The target is the ATP synthase epsilon chain from Mucispirillum.

Target sequence: MADKLFLELVSPEKLLVSSEVDNVFAVGLCGAFGLYPDHSPFCTELVPCVLTYAIGQETFKVIVSKGFLAVADNKVNVLVEKAVYVKDIDAAKIKAEYDVLSAELAGEIADNDIRREKETALKFCETALNN

Starting minibinder sequence: SRRRGKEPWPIIRVAARAFSGDDDEEEIIDILEDEGLDDEEILERLLPLAYEKLRENAGRLGLDEEFFERFWNFIRSLLKKIFRRMREERRRRQ

Predicted complex (target, then binder):
């Protein structure tokens, strides 16, 4: 059927979503985007964001870390380092991680790649805490 | 079998579908599920196949070389995490 997408969202720990969905929304390097059935082939790197998908009248929200999204032939494949449903967030744990990362980033970090990794992890925590 | 309950390779299956097309998903899954192969043998068979197929599909998606190399490095990083977790799980189950 050309009226649905098939979404698979996976991290190293588990396959989080494997379902027909009406649409998918996420944020890539070039900004926010939305996918509907019959979308042209497309691939993008993801930034930490809320990935949203709909099934009928229900909307589902997943906090995702960096990763990649590809769509072709109405199949949306999302590979991320970390993913958690908004409803399953442990706010105390995320806040503790946020505070550690924030303190580390306020200090000296000589390696630019390490600094970028911590900034990405901080953005994941911010995204989780604000939802 | 050892695969009962949870599928141990969901991210690799999804990666295969994302970029290899339908033709190679079964081959990648067969390699991952071959109980006669150890982790190193799986990597030796999987990585070259995945690289070639993902690179072919990158052309269809219009991806430039730099984007593809970042994607490939991401996939390799995830595979290493998966194998590390598998070794830890095997150790705990003895």
């Amino acid at each position: 059927m050309a009226d649905k997408l098939f979404l698979e969202l996976v991290s190293p720990e588990k396959l989080l979503v494997s379902s027909e969905v009406d649409n998918v929304f996420a944020v890539g390097l070039c900004g926010a985007f939305g996918l509907y059935p019959d979308h042209s082939p497309f691939c993008t790197e993801l930034v930490p964001c809320v990935l949203t998908y709909a099934i009928g009248q229900e909307t589902f929200k997943v906090i995702v870390s960096k990763g990649f999204l590809a769509v072709a032939d109405n199949k949306v494949n999302v590979l991320v380092e970390k993913a958690v449903y908004v409803k399953d967030i442990d706010a105390a744990k995320i806040k503790a991680e946020y505070d550690v990362l924030s303190a580390e980033l306020a200090g000296e970090i000589a390696d630019n790649d390490i600094r970028r990794e911590k900034e990405t992890a901080l953005k994941f925590c911010e995204t989780a805490l604000n939802n | 079998s050892r695969r009962r309950g949870k599928e141990p390779w969901p991210i690799i299956r999804v990666a295969a579908r994302a970029f290899s097309g339908d033709d190679d998903e079964e081959e990648i899954i067969d390699i991952l599920e071959d109980e006669g192969l150890d982790d190193e043998e799986i990597l030796e068979r999987l990585l070259p196949l995945a690289y070639e197929k993902l690179r072919e599909n990158a052309g269809r998606l219009g991806l430039d070389e730099e984007f593809f190399e970042r994607f490939w490095n991401f996939i390799r990083s995830l595979l290493k995490k998966i194998f590390r977790r598998m070794r830890e799980e095997r150790r705990r189950r003895q």

All structures and effects on binding described here come from computation, and none has been tested by experiment.

Q: With the starting binder as the parent, what do R70→M and K81→R in helix 4 do?

A: The pair is expected to hurt binding. In the parent, R70 forms a salt bridge with target E45, and K81 only grazes target E81. Methionine cannot pair charges, which may matter, but the mutant has no reliable modelled placement and neither edit can be singled out.

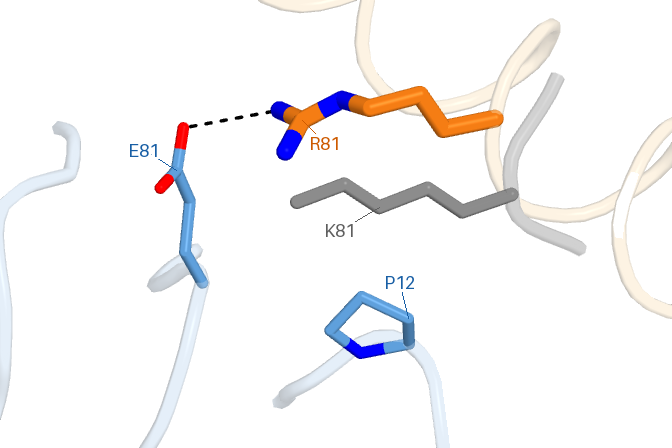
K81→R near target P12 and E81, with the old side chain gray, the new one orange and target residues blue. The close-ups each come from a single predicted structure, whose polar contacts are dashed; some don't hold up in repeat predictions, and the text doesn't count them.

Q: What about F74→I, also in helix 4?

A: This is expected to hurt. F74 lies against target G67, F68, L79, V80 and E81, whereas isoleucine meets E45 instead. The binder shifts, with I75 reaching target F68 and I11 leaving target P12. A short, branched side chain probably cannot cover the patch as the flat ring does.

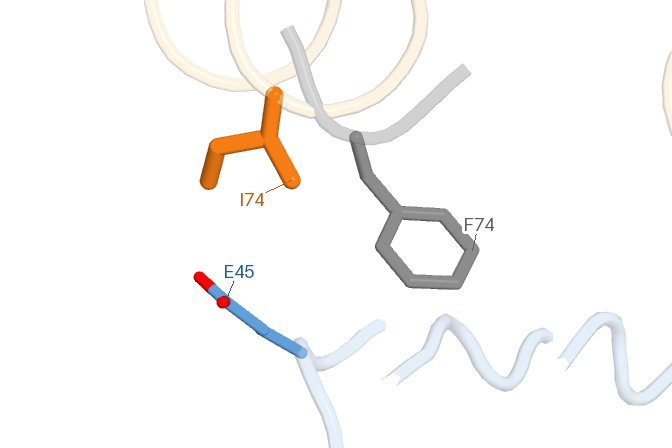
F74→I beside target E45, with the old binder laid onto the new pose.

Q: How does a mutant with F67→V and L78→F in helix 4 fare?

A: It is expected to help greatly and becomes the parent. Position 67 gives up its packing on target C43, T44 and F68. Position 78 goes from touching target P12 and E81 to covering V10, S11, P12 and L79, and binder A15 also reaches that leucine. The larger ring plausibly suits this mostly nonpolar patch, though this mutant cannot separate the edits.

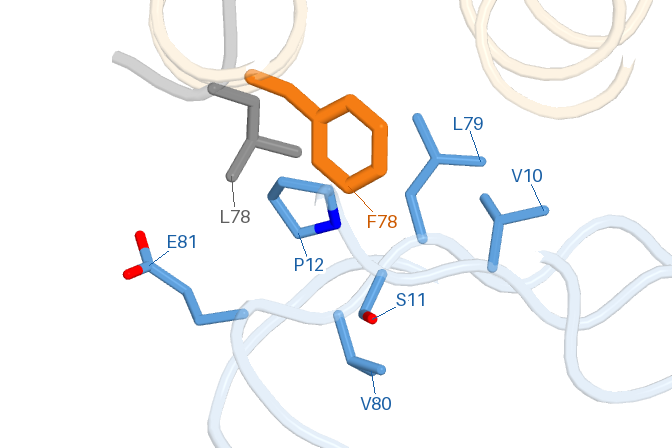
L78→F with target V10, S11, P12 and L79.

Q: What follows from L61→F in helix 3?

A: Little change in binding is expected, so the parent stays. L61 touches target P41 and C43, and the ring adds F42, A70 and A72. Binder D22 also comes near the like-charged target D73, which might offset the extra packing.

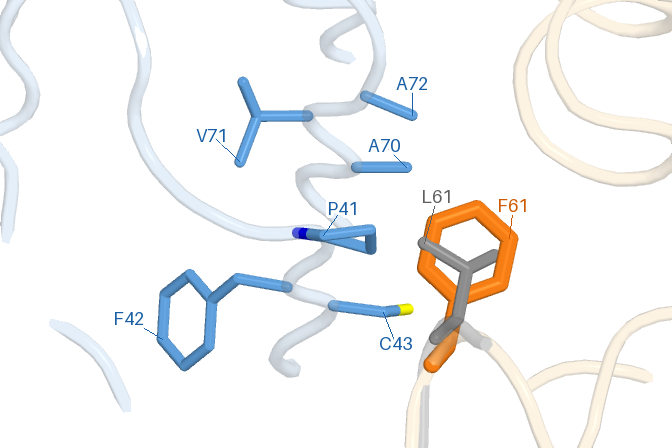
L61→F with target P41, F42, C43, A70 and A72.

Q: What is the effect of R85→L with R93→M, toward the end of helix 4?

A: These edits are expected to help, and both are carried forward. Leucine packs on target P12 and E13 just as arginine does, and position 93 has no lasting target contact either way. Binder K81 even loses a salt bridge to target E81. The contacts do not explain the gain.

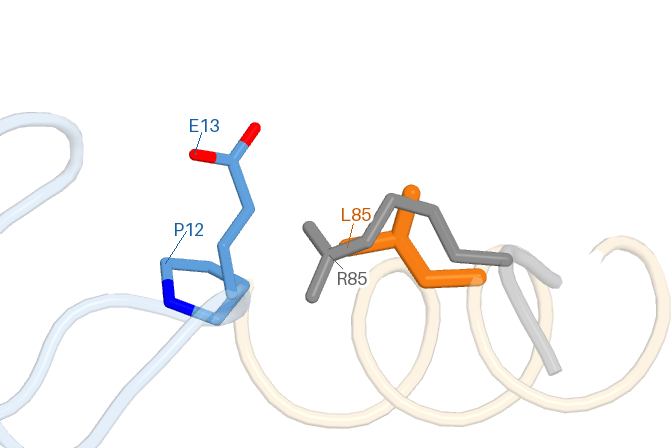
R85→L beside target P12 and E13.

Q: How do I11→V in helix 1 and I82→K in helix 4 compare with the new parent?

A: Predicted binding is about level, and neither edit is kept. Valine preserves the packing on target V10 and K14. Lysine still rests on target P12 and adds a hydrogen bond to its backbone, with no evident net benefit.

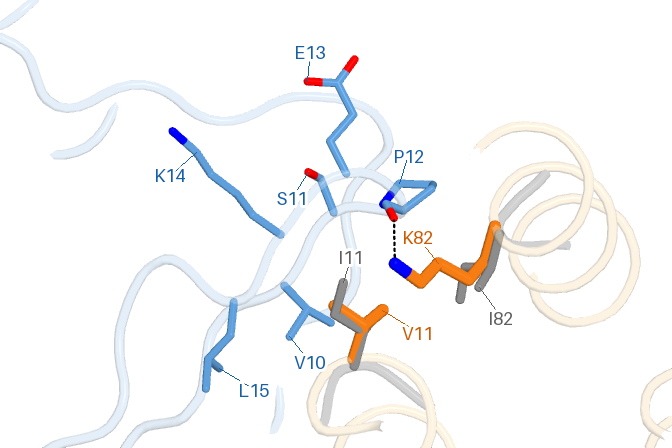
I11→V and I82→K along target V10, P12 and K14.

Q: What does F78→Y do?

A: The added hydroxyl is expected to hurt. Tyrosine retains the ring's contacts and hydrogen-bonds to the backbone of target V10 and V80. However, binder V14, R60 and L61 lose their packing on target N77, P41 and C43, respectively. Burying a polar group may cost more than its bonds repay, or may nudge the binder out of position.

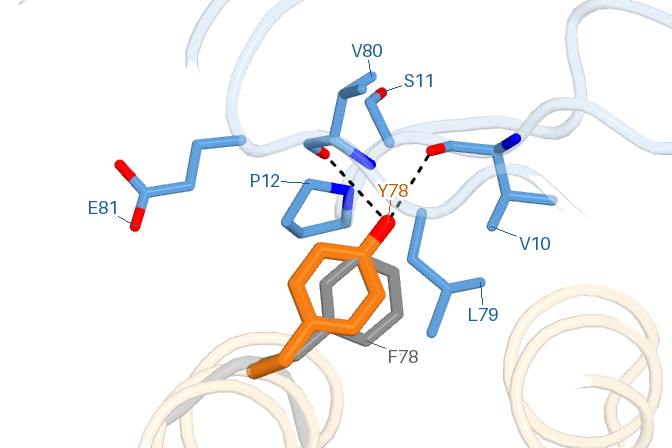
F78→Y with target V10, P12, L79 and V80.

Q: And F78→Y together with R60→N in helix 3?

A: This mutant is expected to hurt badly. The parent's R60 packs on target P41 and pairs with D73, which the short, neutral asparagine is unlikely to match. The result is poorer than with tyrosine alone, suggesting that R60→N adds harm here, but the model is too uncertain to show how.

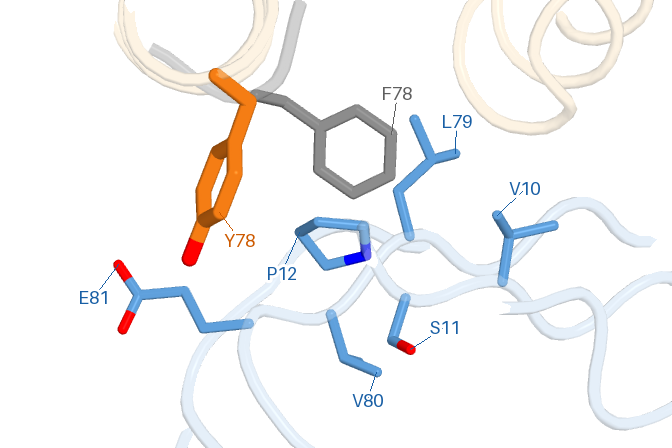
F78→Y near target V10, S11, P12 and L79.

Q: What happens with I11→A and F74→Y?

A: Together they are expected to hurt severely. Alanine only brushes the target, losing isoleucine's packing on V10 and K14. Tyrosine stays on target G67, F68 and L79 and hydrogen-bonds to the L79 backbone, but leaves V80. Either the lost bulk or the added polar group could be responsible.

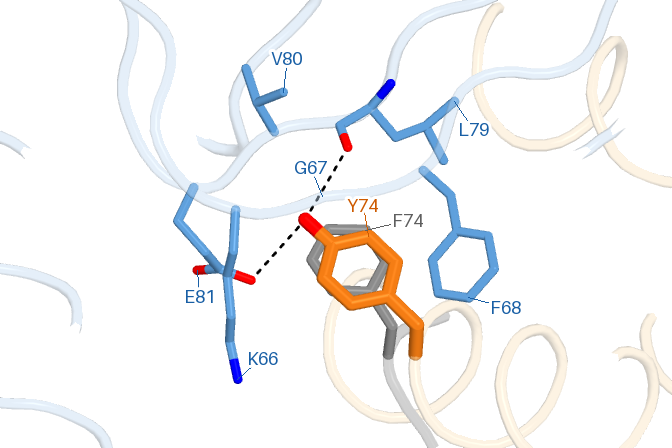
F74→Y with target G67, F68, L79 and V80.

Q: What does F78→L, the starting residue, do in this parent?

A: On its own, this edit is expected to hurt a great deal. Leucine still reaches target P12 and L79 but misses V10 and S11. This isolates the value of phenylalanine in this parent and suggests that greasiness is not enough, since the patch seems to need the ring's breadth.

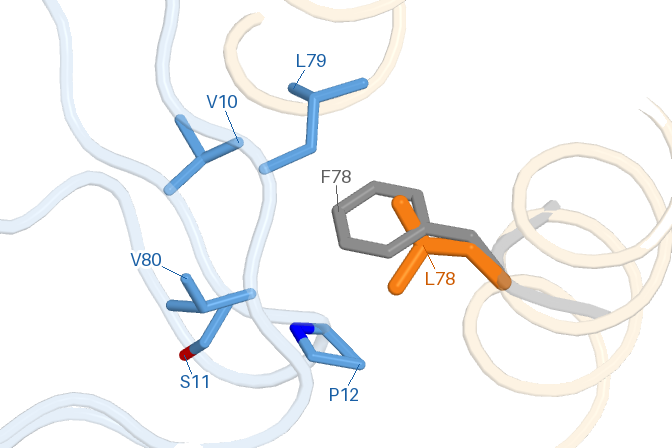
F78→L with target V10, S11, P12 and L79.

Q: How do V14→L in helix 1 and R70→P in helix 4 turn out?

A: They are expected to hurt considerably. V14 sits on target E8, V10 and N77, while leucine keeps only V10. Proline removes the salt bridge to target E45 and, lacking a backbone NH, may distort the helix. The blame cannot be divided between them.

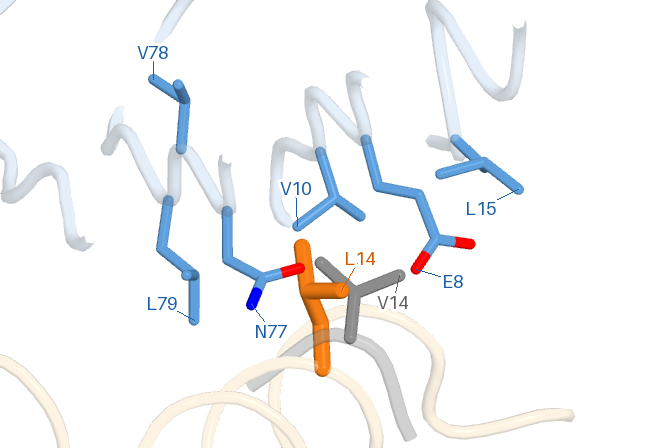
V14→L with target E8, V10 and N77.

Q: What comes of R60→E with L85→R?

A: The combination is expected to hurt sharply. Glutamate still touches target P41 but loses the salt bridge to D73 and may be repelled by that acid. Arginine at 85 trades packing on target P12 for hydrogen bonds to the P12 and E13 backbone. Either edit could contribute.

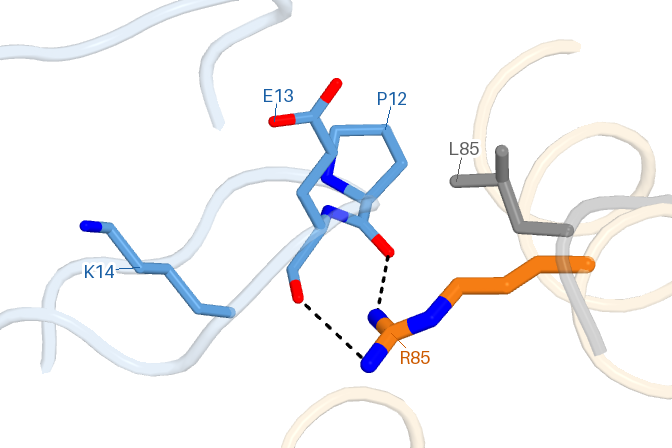
L85→R with target P12, E13 and K14.

Q: What does P10→R do in helix 1?

A: It is expected to help, and this mutant becomes the parent. Proline scarcely reaches target L15, whereas arginine packs against it, presumably with its long aliphatic stem. Binder E7 and I11 also settle onto that leucine, with E7 hydrogen-bonding to its backbone. Removing proline may additionally let the helix sit more comfortably.

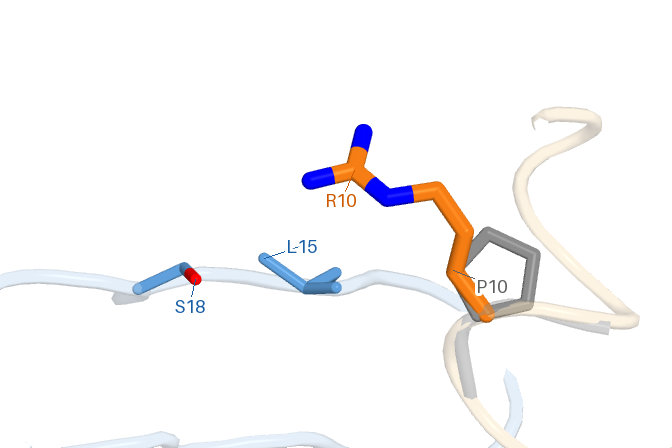
P10→R beside target L15 and S18.

Q: What about E7→I, in the same helix?

A: No appreciable effect is expected, and E7 stays. Isoleucine loses the hydrogen bond and most of the contact with target L15. Those interactions therefore seem dispensable, and are unlikely to account for the benefit of R10.

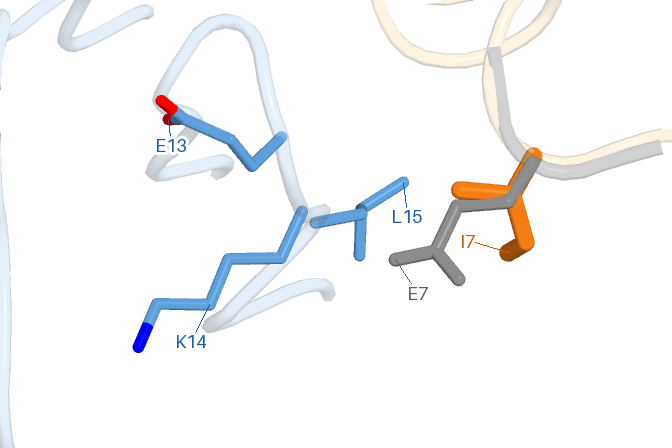
E7→I near target E13, K14 and L15.

Q: What is the result of F71→A in helix 4?

A: Binding is predicted to stay much the same, and the parent is retained. F71 packs on target C43 and F68, and alanine keeps only F68. Binder F19 gains a contact with target A70, which may compensate. Evidently, not every interface ring is needed in these models.

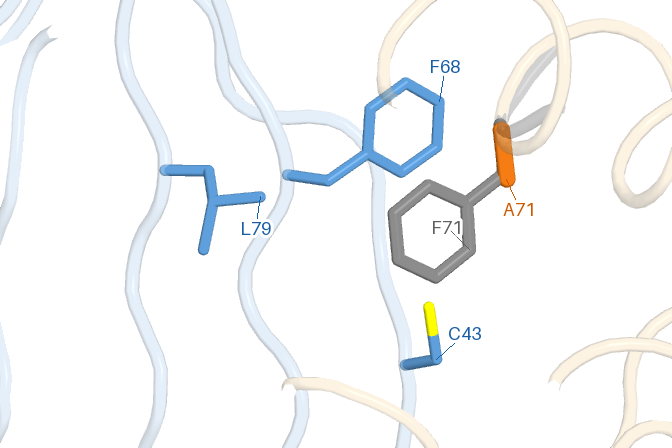
F71→A with target C43, F68 and L79.

Q: How does the binder respond to L61→M and F74→M?

A: This pair is expected to hurt heavily. Position 61 keeps its contact with target C43, but methionine at 74 holds only G67 and F68, losing L79 and V80. The salt bridge from binder D22 to target K75 also disappears. Loss of the ring is a plausible cause, consistent with F74→I, though it is not isolated here.

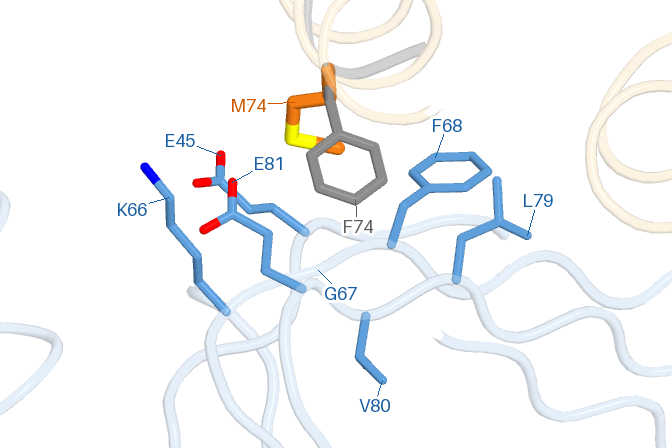
F74→M with target G67, F68, L79 and V80.

Q: What does R60→Y change?

A: The expected effect is neutral, so arginine remains. Tyrosine keeps the packing on target P41 without the salt bridge to D73. A positive charge thus appears optional. Given the earlier asparagine and glutamate mutants, a large side chain that is not acidic may be enough, although both carried a second edit.

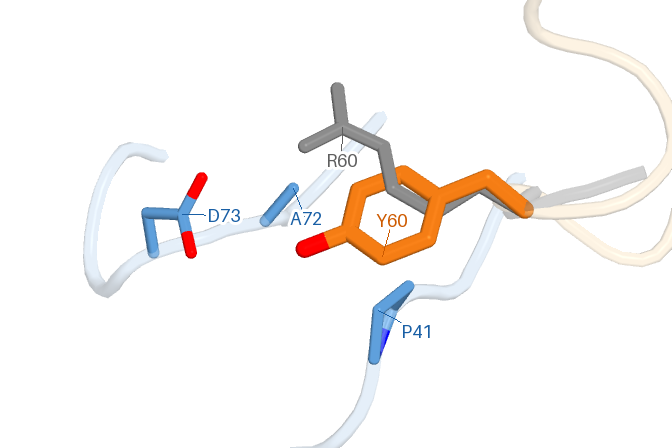
R60→Y with target P41, A72 and D73.

Q: What happens with F71→I and F78→A?

A: They are expected to hurt greatly. The edits remove the rings that rest on target C43 and F68 and on the patch around P12, and no dependable bound arrangement emerges. Since position 71 tolerates alanine while 78 suffers even with leucine, F78→A is the likelier cause.

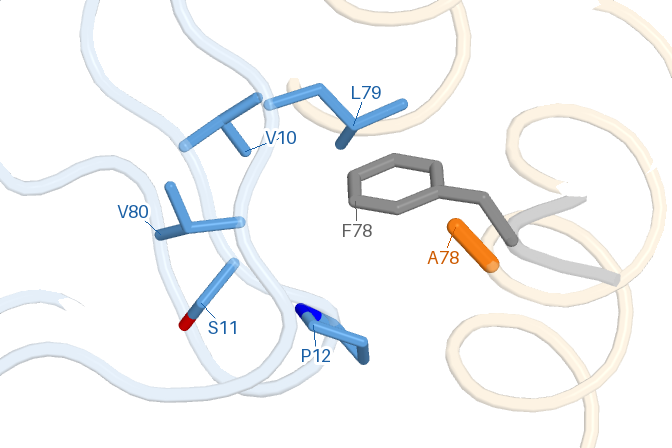
F78→A near target V10, S11, P12 and L79.

Q: How does F78→A fare alongside E7→Q?

A: This too is expected to hurt badly, and the binder's placement is again uncertain. E7 contacts target L15 in the parent, but isoleucine is tolerated there. Suspicion therefore falls on alanine at 78, whose methyl group is too small to span target V10, S11, P12 and L79.

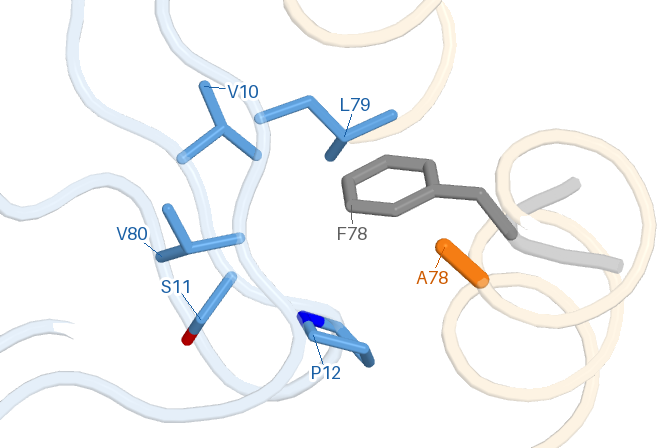
F78→A with target V10, P12, L79 and V80.

The best design overall carries P10→R, F67→V, L78→F, R85→L and R93→M. It is predicted to bind far better than the starting binder, with a confidently modelled interface.

Final sequence: SRRRGKEPWRIIRVAARAFSGDDDEEEIIDILEDEGLDDEEILERLLPLAYEKLRENAGRLGLDEEVFERFWNFIRSFLKKIFRLMREERRRMQ

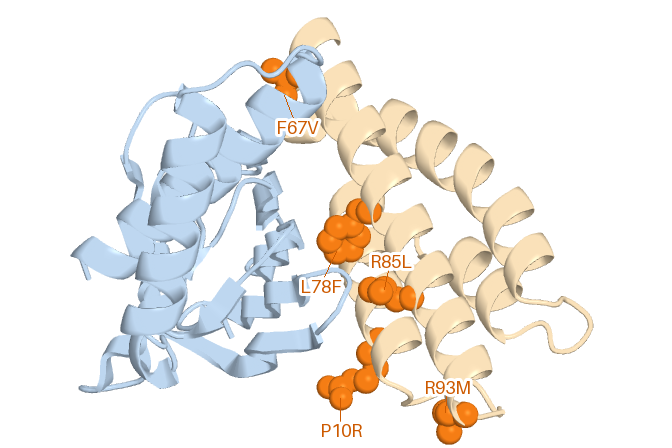
The whole final complex, with the target pale blue, the binder pale orange and the side chains that differ from the start as orange spheres.

For this target, the predictions favor an interface built on two phenylalanines in binder helix 4. F78 covers target V10, S11, P12 and L79, and F74 covers G67, F68, L79 and V80. Broad, nonpolar rings suit both sites, and every mutant that replaces either phenylalanine is expected to bind less well.

In helix 1, the predictions favor arginine over proline at binder position 10, against target L15. Isoleucine or valine at 11 and valine at 14 fit the surface around target V10, and leucine at 85 suits P12 and E13, though the evidence for these comes from paired edits. The best design also keeps salt bridges from binder R17, D22, R70 and K81 to target E8, K75, E45 and E13, respectively, whose individual worth is unresolved.

There is more freedom at binder positions 7, 61 and 71, and position 60 accepts arginine or tyrosine. The models argue against shrinking either central ring or adding a hydroxyl at 78 and, less firmly, against an acid near target D73 or a proline within helix 4. An extra hydrogen bond or contact does not by itself predict tighter binding.